Researcher: The target is an ABM domain-containing protein from Spirosomataceae.

Target sequence: MQKILALVHLKGSSLQHYDNFAKEQINAAKHLLSERLHHFVSIGEDEILIADVWKSAEVFSKYVDILMPLALQNGFTPKAEINNLNQEVS

Starting nanobody, numbered sequentially: QVQLVETGGGLVQAGGSLRLSCATSGFTSSSRREGWYRQAPGKERELVASITYGILTIYADSVKGRFTISRDNAKNTISLEMNSLKPDDTAVYYCNIARTGDGGTDNWGQGTQVTVSS

The two are predicted to dock like this:
Amino acid sequence: MQKILALVHLKGSSLQHYDNFAKEQINAAKHLLSERLHHFVSIGEDEILIADVWKSAEVFSKYVDILMPLALQNGFTPKAEINNLNQEVS
Amino acid sequence: QVQLVETGGGLVQAGGSLRLSCATSGFTSSSRREGWYRQAPGKERELVASITYGILTIYADSVKGRFTISRDNAKNTISLEMNSLKPDDTAVYYCNIARTGDGGTDNWGQGTQVTVSS
């Protein structure tokens, strides 16, 4: 399977809304989180940027299905893009 | 019984264009996700493009800038406009819909063949 890098932009919320969303995503999507290989979060003034590595685009798509209503409930307007992960160095 | 039917596949030369359509009639609930997947011989099925809750579009890296997913609410159809086709785009293309009211179960079409010749 082709690993992917997902870049997610969450606009329209404060850090307090992200904390609640983050807790809800663990509960709602825990059966998929073993397929998320890396998870990085940057909290800015205007948006939250999430950079994830997933085992496949299909698994990321299933994750988006679960998390979309939770993001909207917490006042986020999400945008995402995916790219193939061609190189990973530590 | 709910059926999804893909149309618009065929044989096309590299650099050409095709438009796939998926009729979604017979569904009575809102869609959570609507999309297109493809499977080439000897490969796993892969995401091509999707729309989630009518808001979030996702394109596979290999089709960005060349393919466009759209929905016609009046006709209840989902389309995939495919431009600048490459031999690597050769696959069976499947429509997929996940509904909000179906307990999360996916609905798949039977597929339409797209063949891109050199």

Modeller: All structures and effects of sequence changes described here are inferred from computed predictions, not measured.

Researcher: Is L56Y expected to increase the nanobody's affinity for the target?

Modeller: No, a decrease is expected. The binder's L56, in CDR2, lies between a target helix, at V64 and M68, and a target strand, at K79 and A80. With tyrosine, the binder has no reliable predicted placement. A rigid ring ending in a hydroxyl may fit this largely nonpolar groove less well than leucine. The parent sequence stays unchanged.

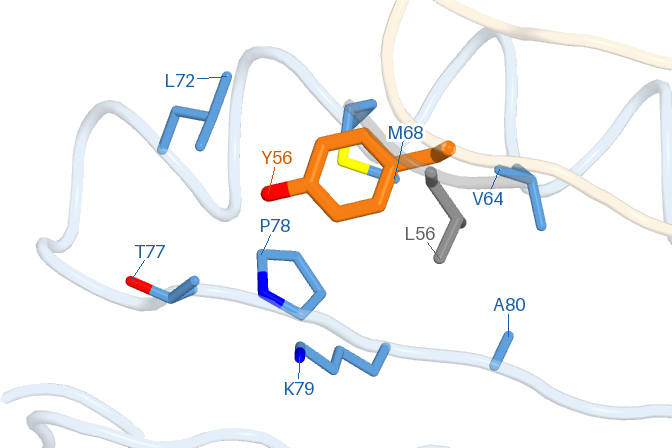
L56Y near target V64, M68, K79 and A80, with the old side chain gray, the new one orange and target residues blue. In every panel, a dashed line is a polar contact in that particular model; the text goes by what most predictions agree on, which may be fewer bonds.

Researcher: Evaluate D102V: better binder, worse binder, or equivalent?

Modeller: Better, by prediction. Neither aspartate nor valine at this CDR3 position touches the target consistently. Elsewhere, the backbone of binder L47 gains a hydrogen bond to target E58, and binder T100 settles against target D65, while binder R32 stops resting on it. Removing a negative charge might help the loop approach that acidic residue, but direct contacts don't explain the gain. D102V joins the parent sequence.

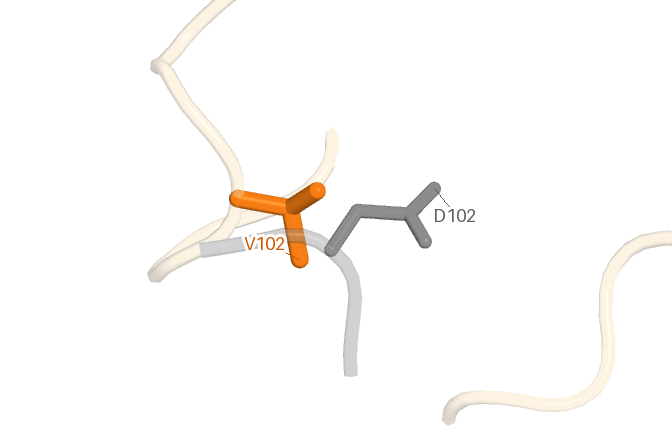
D102V, with no target residue close enough to be drawn.

Researcher: Is the R33I mutant likely to gain or lose affinity?

Modeller: It is likely to lose a great deal. The binder's R33, in CDR1, lies against S61 and D65 on the target helix and forms a salt bridge with D65. Isoleucine is shorter and uncharged, so it cannot make that bridge, which probably explains why the modelled complex becomes uncertain. R33 stays.

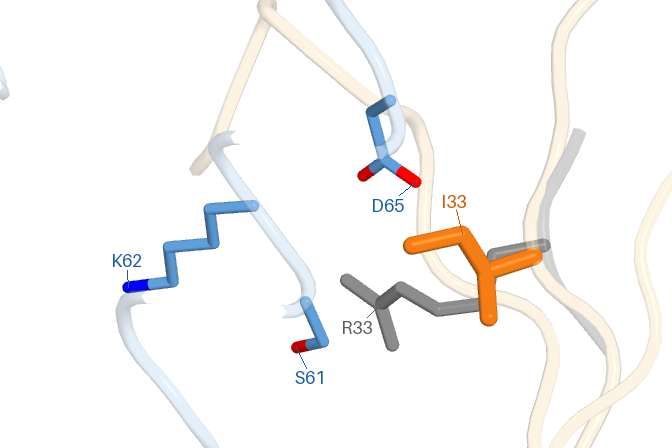
R33I laid onto the parent's pose, near target S61, K62 and D65.

Researcher: Does binding rise after L56N?

Modeller: No, it is predicted to fall sharply. In the parent sequence, leucine nestles among target V64, M68, P78 and A80. Asparagine has a similar branched outline, but its amide needs hydrogen-bond partners that these side chains don't supply. No dependable binding arrangement emerges, and the mutation is dropped.

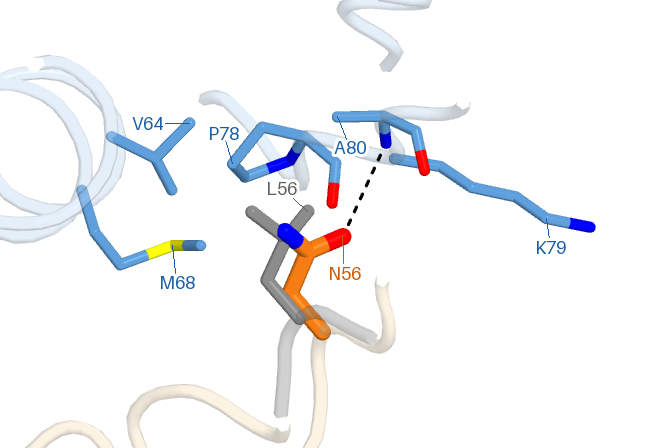
L56N beside target V64, M68, P78 and A80.

Researcher: Should we expect T57Q to increase affinity?

Modeller: No, essentially no change is expected. Threonine and glutamine at this CDR2 position both only graze target A80, so the side chain seems to matter little. The mutant gains a backbone-to-backbone hydrogen bond between binder G101 and target D65, and loses the contact between binder L56 and target P78. The parent sequence keeps T57.

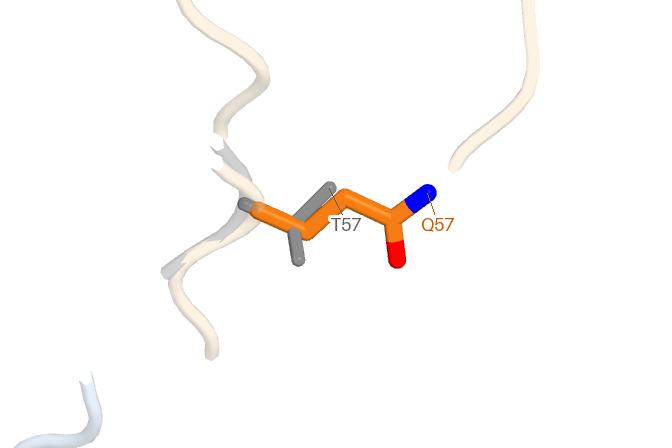
T57Q, with no target residue near enough to appear.

Researcher: Does L56R make a better, worse or equivalent binder?

Modeller: A much worse one, according to the prediction. Leucine's fit against target V64, M68, P78 and A80 gives way to an unresolved binding position. Arginine brings a long, charged side chain to a patch where none of those residues can compensate its charge, which is probably costly. It is not kept.

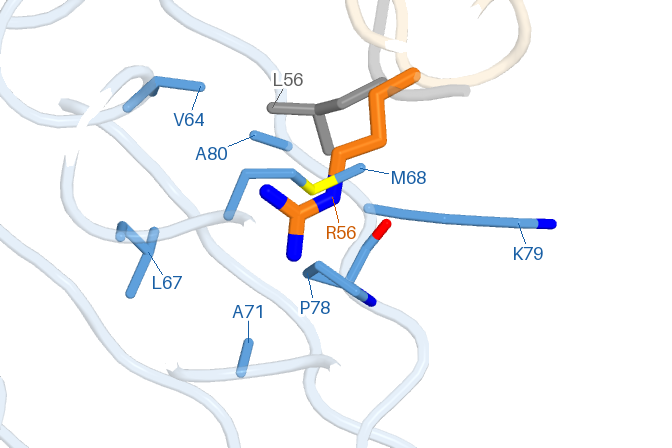
L56R overlaid on the parent's pose, among target V64, M68, P78 and A80.

Researcher: Would T100R be likely to gain or lose affinity?

Modeller: Likely to lose it, by a wide margin. The binder's T100, in CDR3, rests against target D65. Arginine might seem a natural partner for that aspartate, yet the mutant has no trustworthy modelled complex. Binder R33 already pairs with D65, so another long, positive side chain may crowd or repel it. The mutation is set aside.

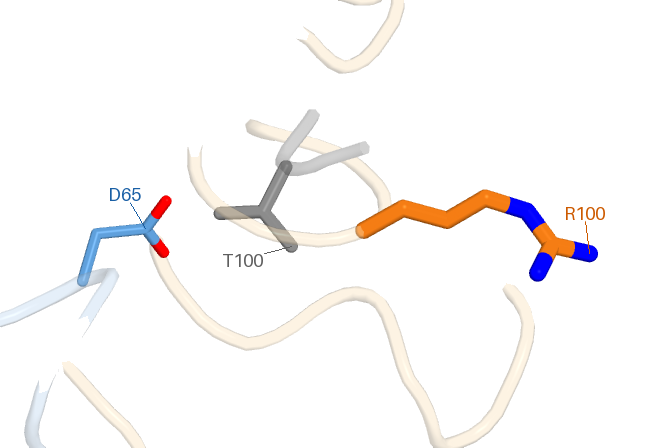
T100R next to target D65.

Researcher: Determine whether binding rises after I58Y.

Modeller: No, it falls steeply in the prediction. The binder's I58, in CDR2, meets a hydrophobic cluster formed by F60 and V64 of the target helix and I82 of the strand. With tyrosine, the binder's placement is unclear. The longer, flat ring may not fit where a compact, branched side chain does. Isoleucine remains.

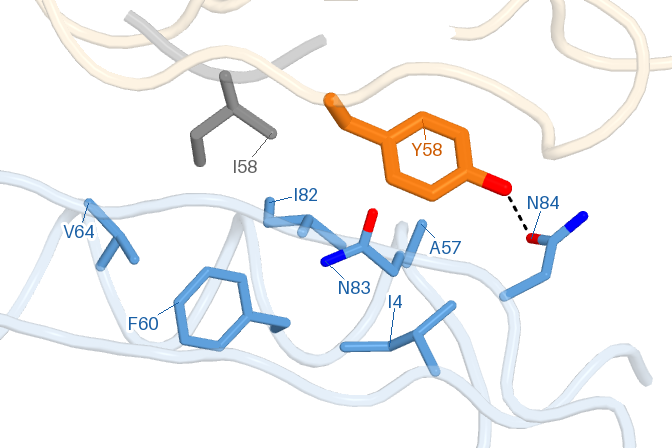
I58Y near target F60, V64 and I82.

Researcher: Is an increase in affinity expected from L56V?

Modeller: No, a large decrease is expected, with no convincing bound arrangement. Valine preserves the hydrophobic character, but it is a carbon shorter and branches closer to the backbone. It probably cannot span the space between target V64 and M68 on one side and P78 and A80 on the other. The parent sequence retains leucine.

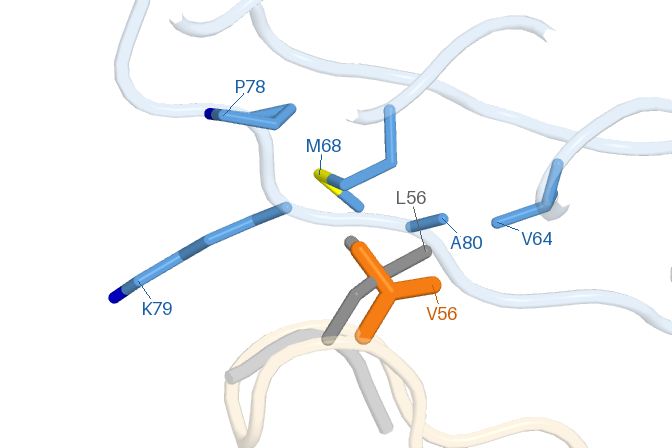
L56V facing target V64, M68, P78 and A80.

Researcher: Evaluate T100K: better, worse or equivalent?

Modeller: A worse binder is predicted. Threonine's contact with target D65 is not replaced by any dependable salt bridge, since the complex itself becomes uncertain. The penalty is smaller than with arginine, but both results suggest that a long, positive side chain is poorly suited here. Lysine is not carried forward.

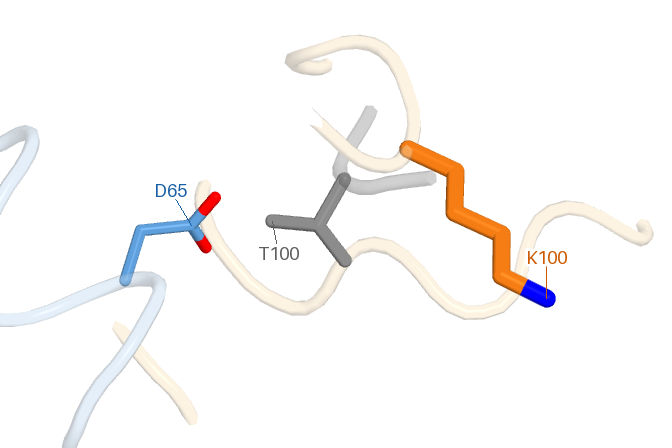
T100K alongside target D65.

Researcher: Assess whether R33Y is likely to gain or lose affinity.

Modeller: A large loss is likely. Tyrosine offers bulk and a hydroxyl that could in principle bond to target S61 or D65, but the prediction finds no stable placement for the binder. Like isoleucine, it lacks the positive charge, which supports the inference that the salt bridge to D65 matters. Arginine stays.

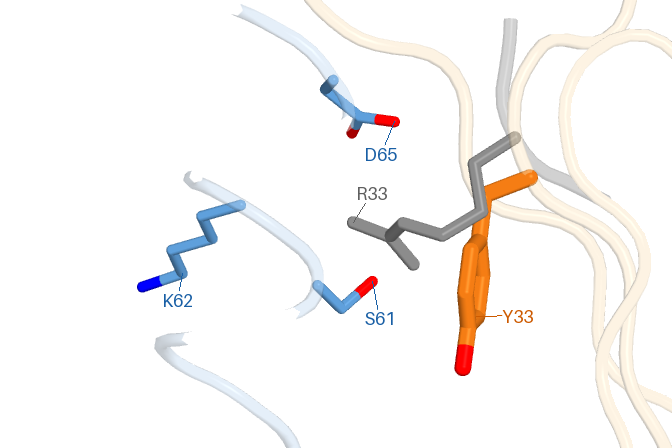
R33Y near target S61, K62 and D65.

Researcher: Does binding go up after T100V?

Modeller: Yes, it is predicted to rise. Valine has nearly threonine's shape, with a methyl in place of the hydroxyl, and it still lies against target D65. Elsewhere, binder I55 gains contact with target L72, and the binder's framework D61 forms a hydrogen bond to the backbone of target N84. Given the arginine and lysine results, this position seems to prefer a compact, uncharged side chain, with no need for a hydroxyl. The parent sequence now carries D102V and T100V.

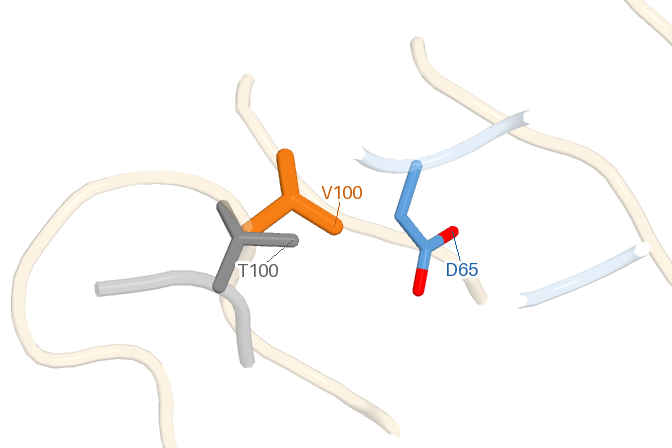
T100V beside target D65.

Researcher: Is L56F expected to increase affinity?

Modeller: No, a large drop is expected. Leucine now touches target V64, M68, P78, K79 and A80, whereas the phenylalanine mutant cannot be placed with confidence. This ring has no hydroxyl, so tyrosine's polar tip is unlikely to be the whole problem with aromatics here. The groove appears selective for shape, and leucine is retained.

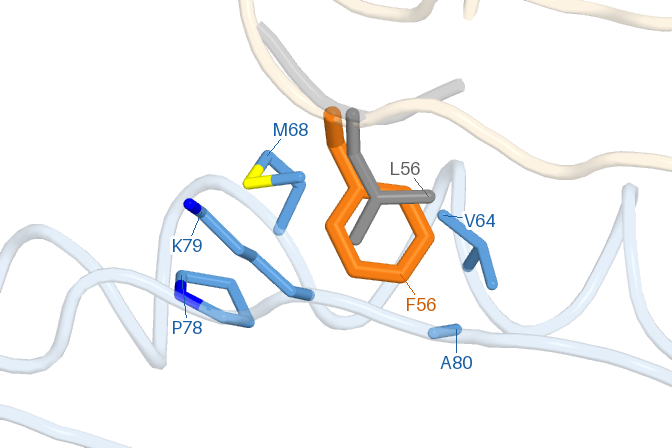
L56F among target V64, M68, P78, K79 and A80.

Researcher: With T100V in the parent sequence, is L56R better, worse or equivalent?

Modeller: Far worse again, as modelled, and the binding position is once more undefined. The change in CDR3 evidently doesn't make a charge acceptable in this groove. Arginine would displace leucine's nonpolar contacts while sitting near the target's K79, which is also positive. The parent sequence is unchanged.

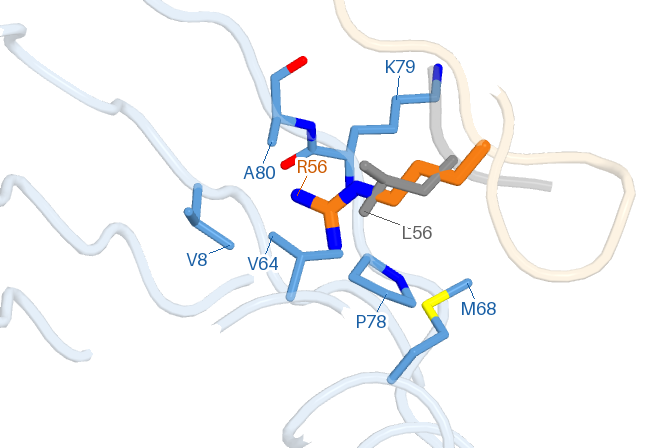
L56R near target V64, M68, P78, K79 and A80.

Researcher: Is T52M likely to gain or lose affinity?

Modeller: It is likely to lose heavily. The binder's T52, in CDR2, sits against target V64 and M68. Methionine might suit those neighbours chemically, but it yields no reliable complex. Its extra length may hold the loop away from the helix, or the loop may depend on threonine's branching and hydroxyl for its shape. T52 stays.

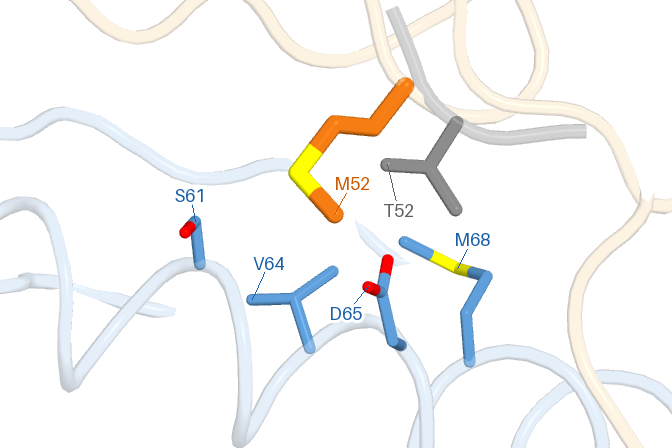
T52M near target S61, V64, D65 and M68.

Researcher: Determine whether binding rises after I55V.

Modeller: No, a steep fall is predicted. The binder's I55, also in CDR2, leans on M68 and L72 of the target helix. Valine is only one carbon smaller, yet the bound arrangement becomes doubtful. That carbon may supply the reach to these residues, although the contacts don't fully account for so large an effect. Isoleucine is kept.

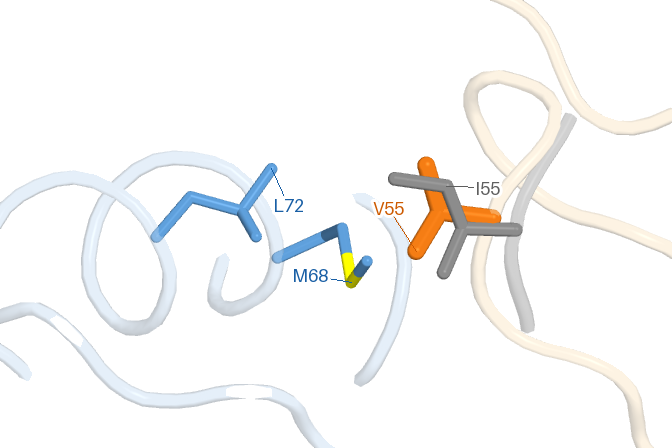
I55V beside target M68 and L72.

Researcher: Would you expect Y53L to increase affinity?

Modeller: Yes, an increase is expected. The binder's Y53, in CDR2, covers target M68, P69 and L72. Leucine keeps M68 and P69 but gives up L72. Meanwhile, binder L47 comes against target A57, binder G101 gains a backbone-to-backbone hydrogen bond with target D65, and binder L56 loses target P78. A smaller aliphatic side chain may let the binder settle better along the helix. The G101 bond also appears with T57Q without a predicted benefit, so it is unlikely to be the whole explanation. Y53L enters the parent sequence.

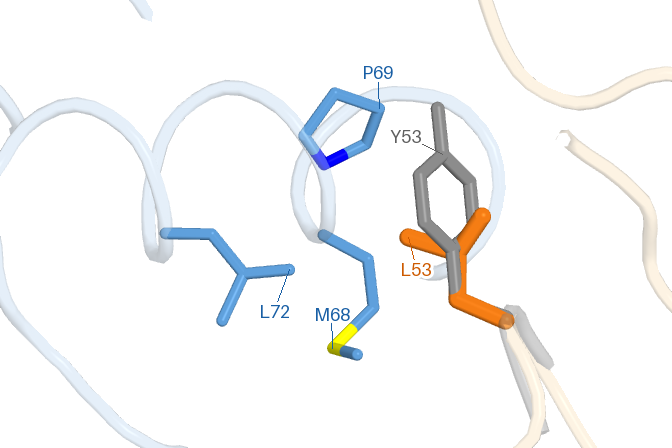
Y53L near target M68, P69 and L72.

Researcher: Evaluate I58N: better binder, worse binder, or equivalent?

Modeller: A much worse binder is predicted. Isoleucine lies against target F60 and I82, and with asparagine the complex has no clear geometry. A polar amide probably gains little from these hydrophobic neighbours. Taken with I58Y, this suggests that the site needs both nonpolar character and a compact shape. I58 stays.

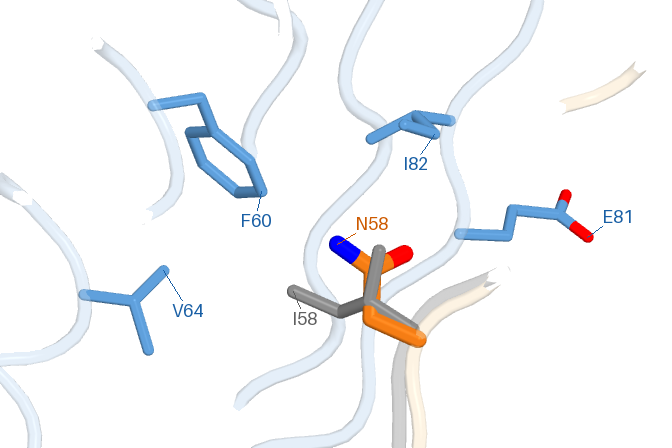
I58N laid onto the parent's pose, near target F60, V64, E81 and I82.

Researcher: Which design comes out best overall?

Modeller: The one combining Y53L, T100V and D102V. It has a confidently modelled interface and is predicted to bind far better than the starting nanobody.

Its sequence is: QVQLVETGGGLVQAGGSLRLSCATSGFTSSSRREGWYRQAPGKERELVASITLGILTIYADSVKGRFTISRDNAKNTISLEMNSLKPDDTAVYYCNIARVGVGGTDNWGQGTQVTVSS

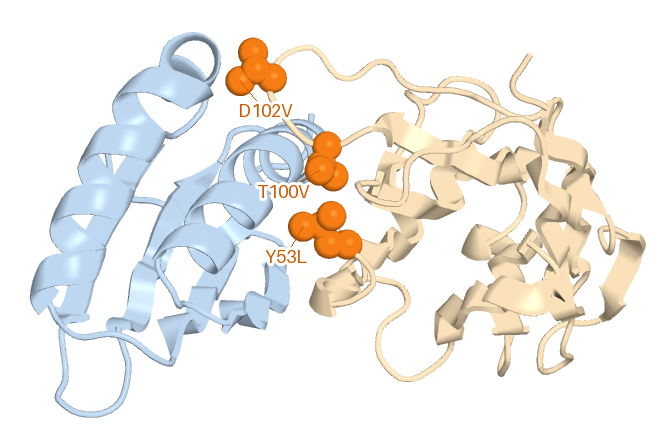
The whole final complex, with the target pale blue, the binder pale orange and the side chains that differ from the start as orange spheres.

Researcher: What does this target want from a binder?

Modeller: The predictions favor closely fitted, mostly aliphatic CDR2 side chains along the target's helix and neighbouring strand. Binder T52, L53, I55 and L56 surround target M68, while I58 meets target F60 and I82. They favor a small residue at 52, leucine over tyrosine at 53, and isoleucine at 55 and 58. At 56, leucine beats every alternative tried.

Around target D65, they favor arginine at binder position 33 for the salt bridge and a compact valine at 100, which also touches target P69. Valine is preferred to aspartate at 102, apparently indirectly. The final model adds contacts that no mutation tests: binder D106 pairs with target K62, binder L47 meets target A57 and E58, and binder D61 and K64 form hydrogen bonds along target I82 to N84.

The predictions argue against aromatic or polar replacements at binder positions 56 and 58, shortening 55 or 56, lengthening 52, removing the charge at 33, and placing a long, positive side chain at 100.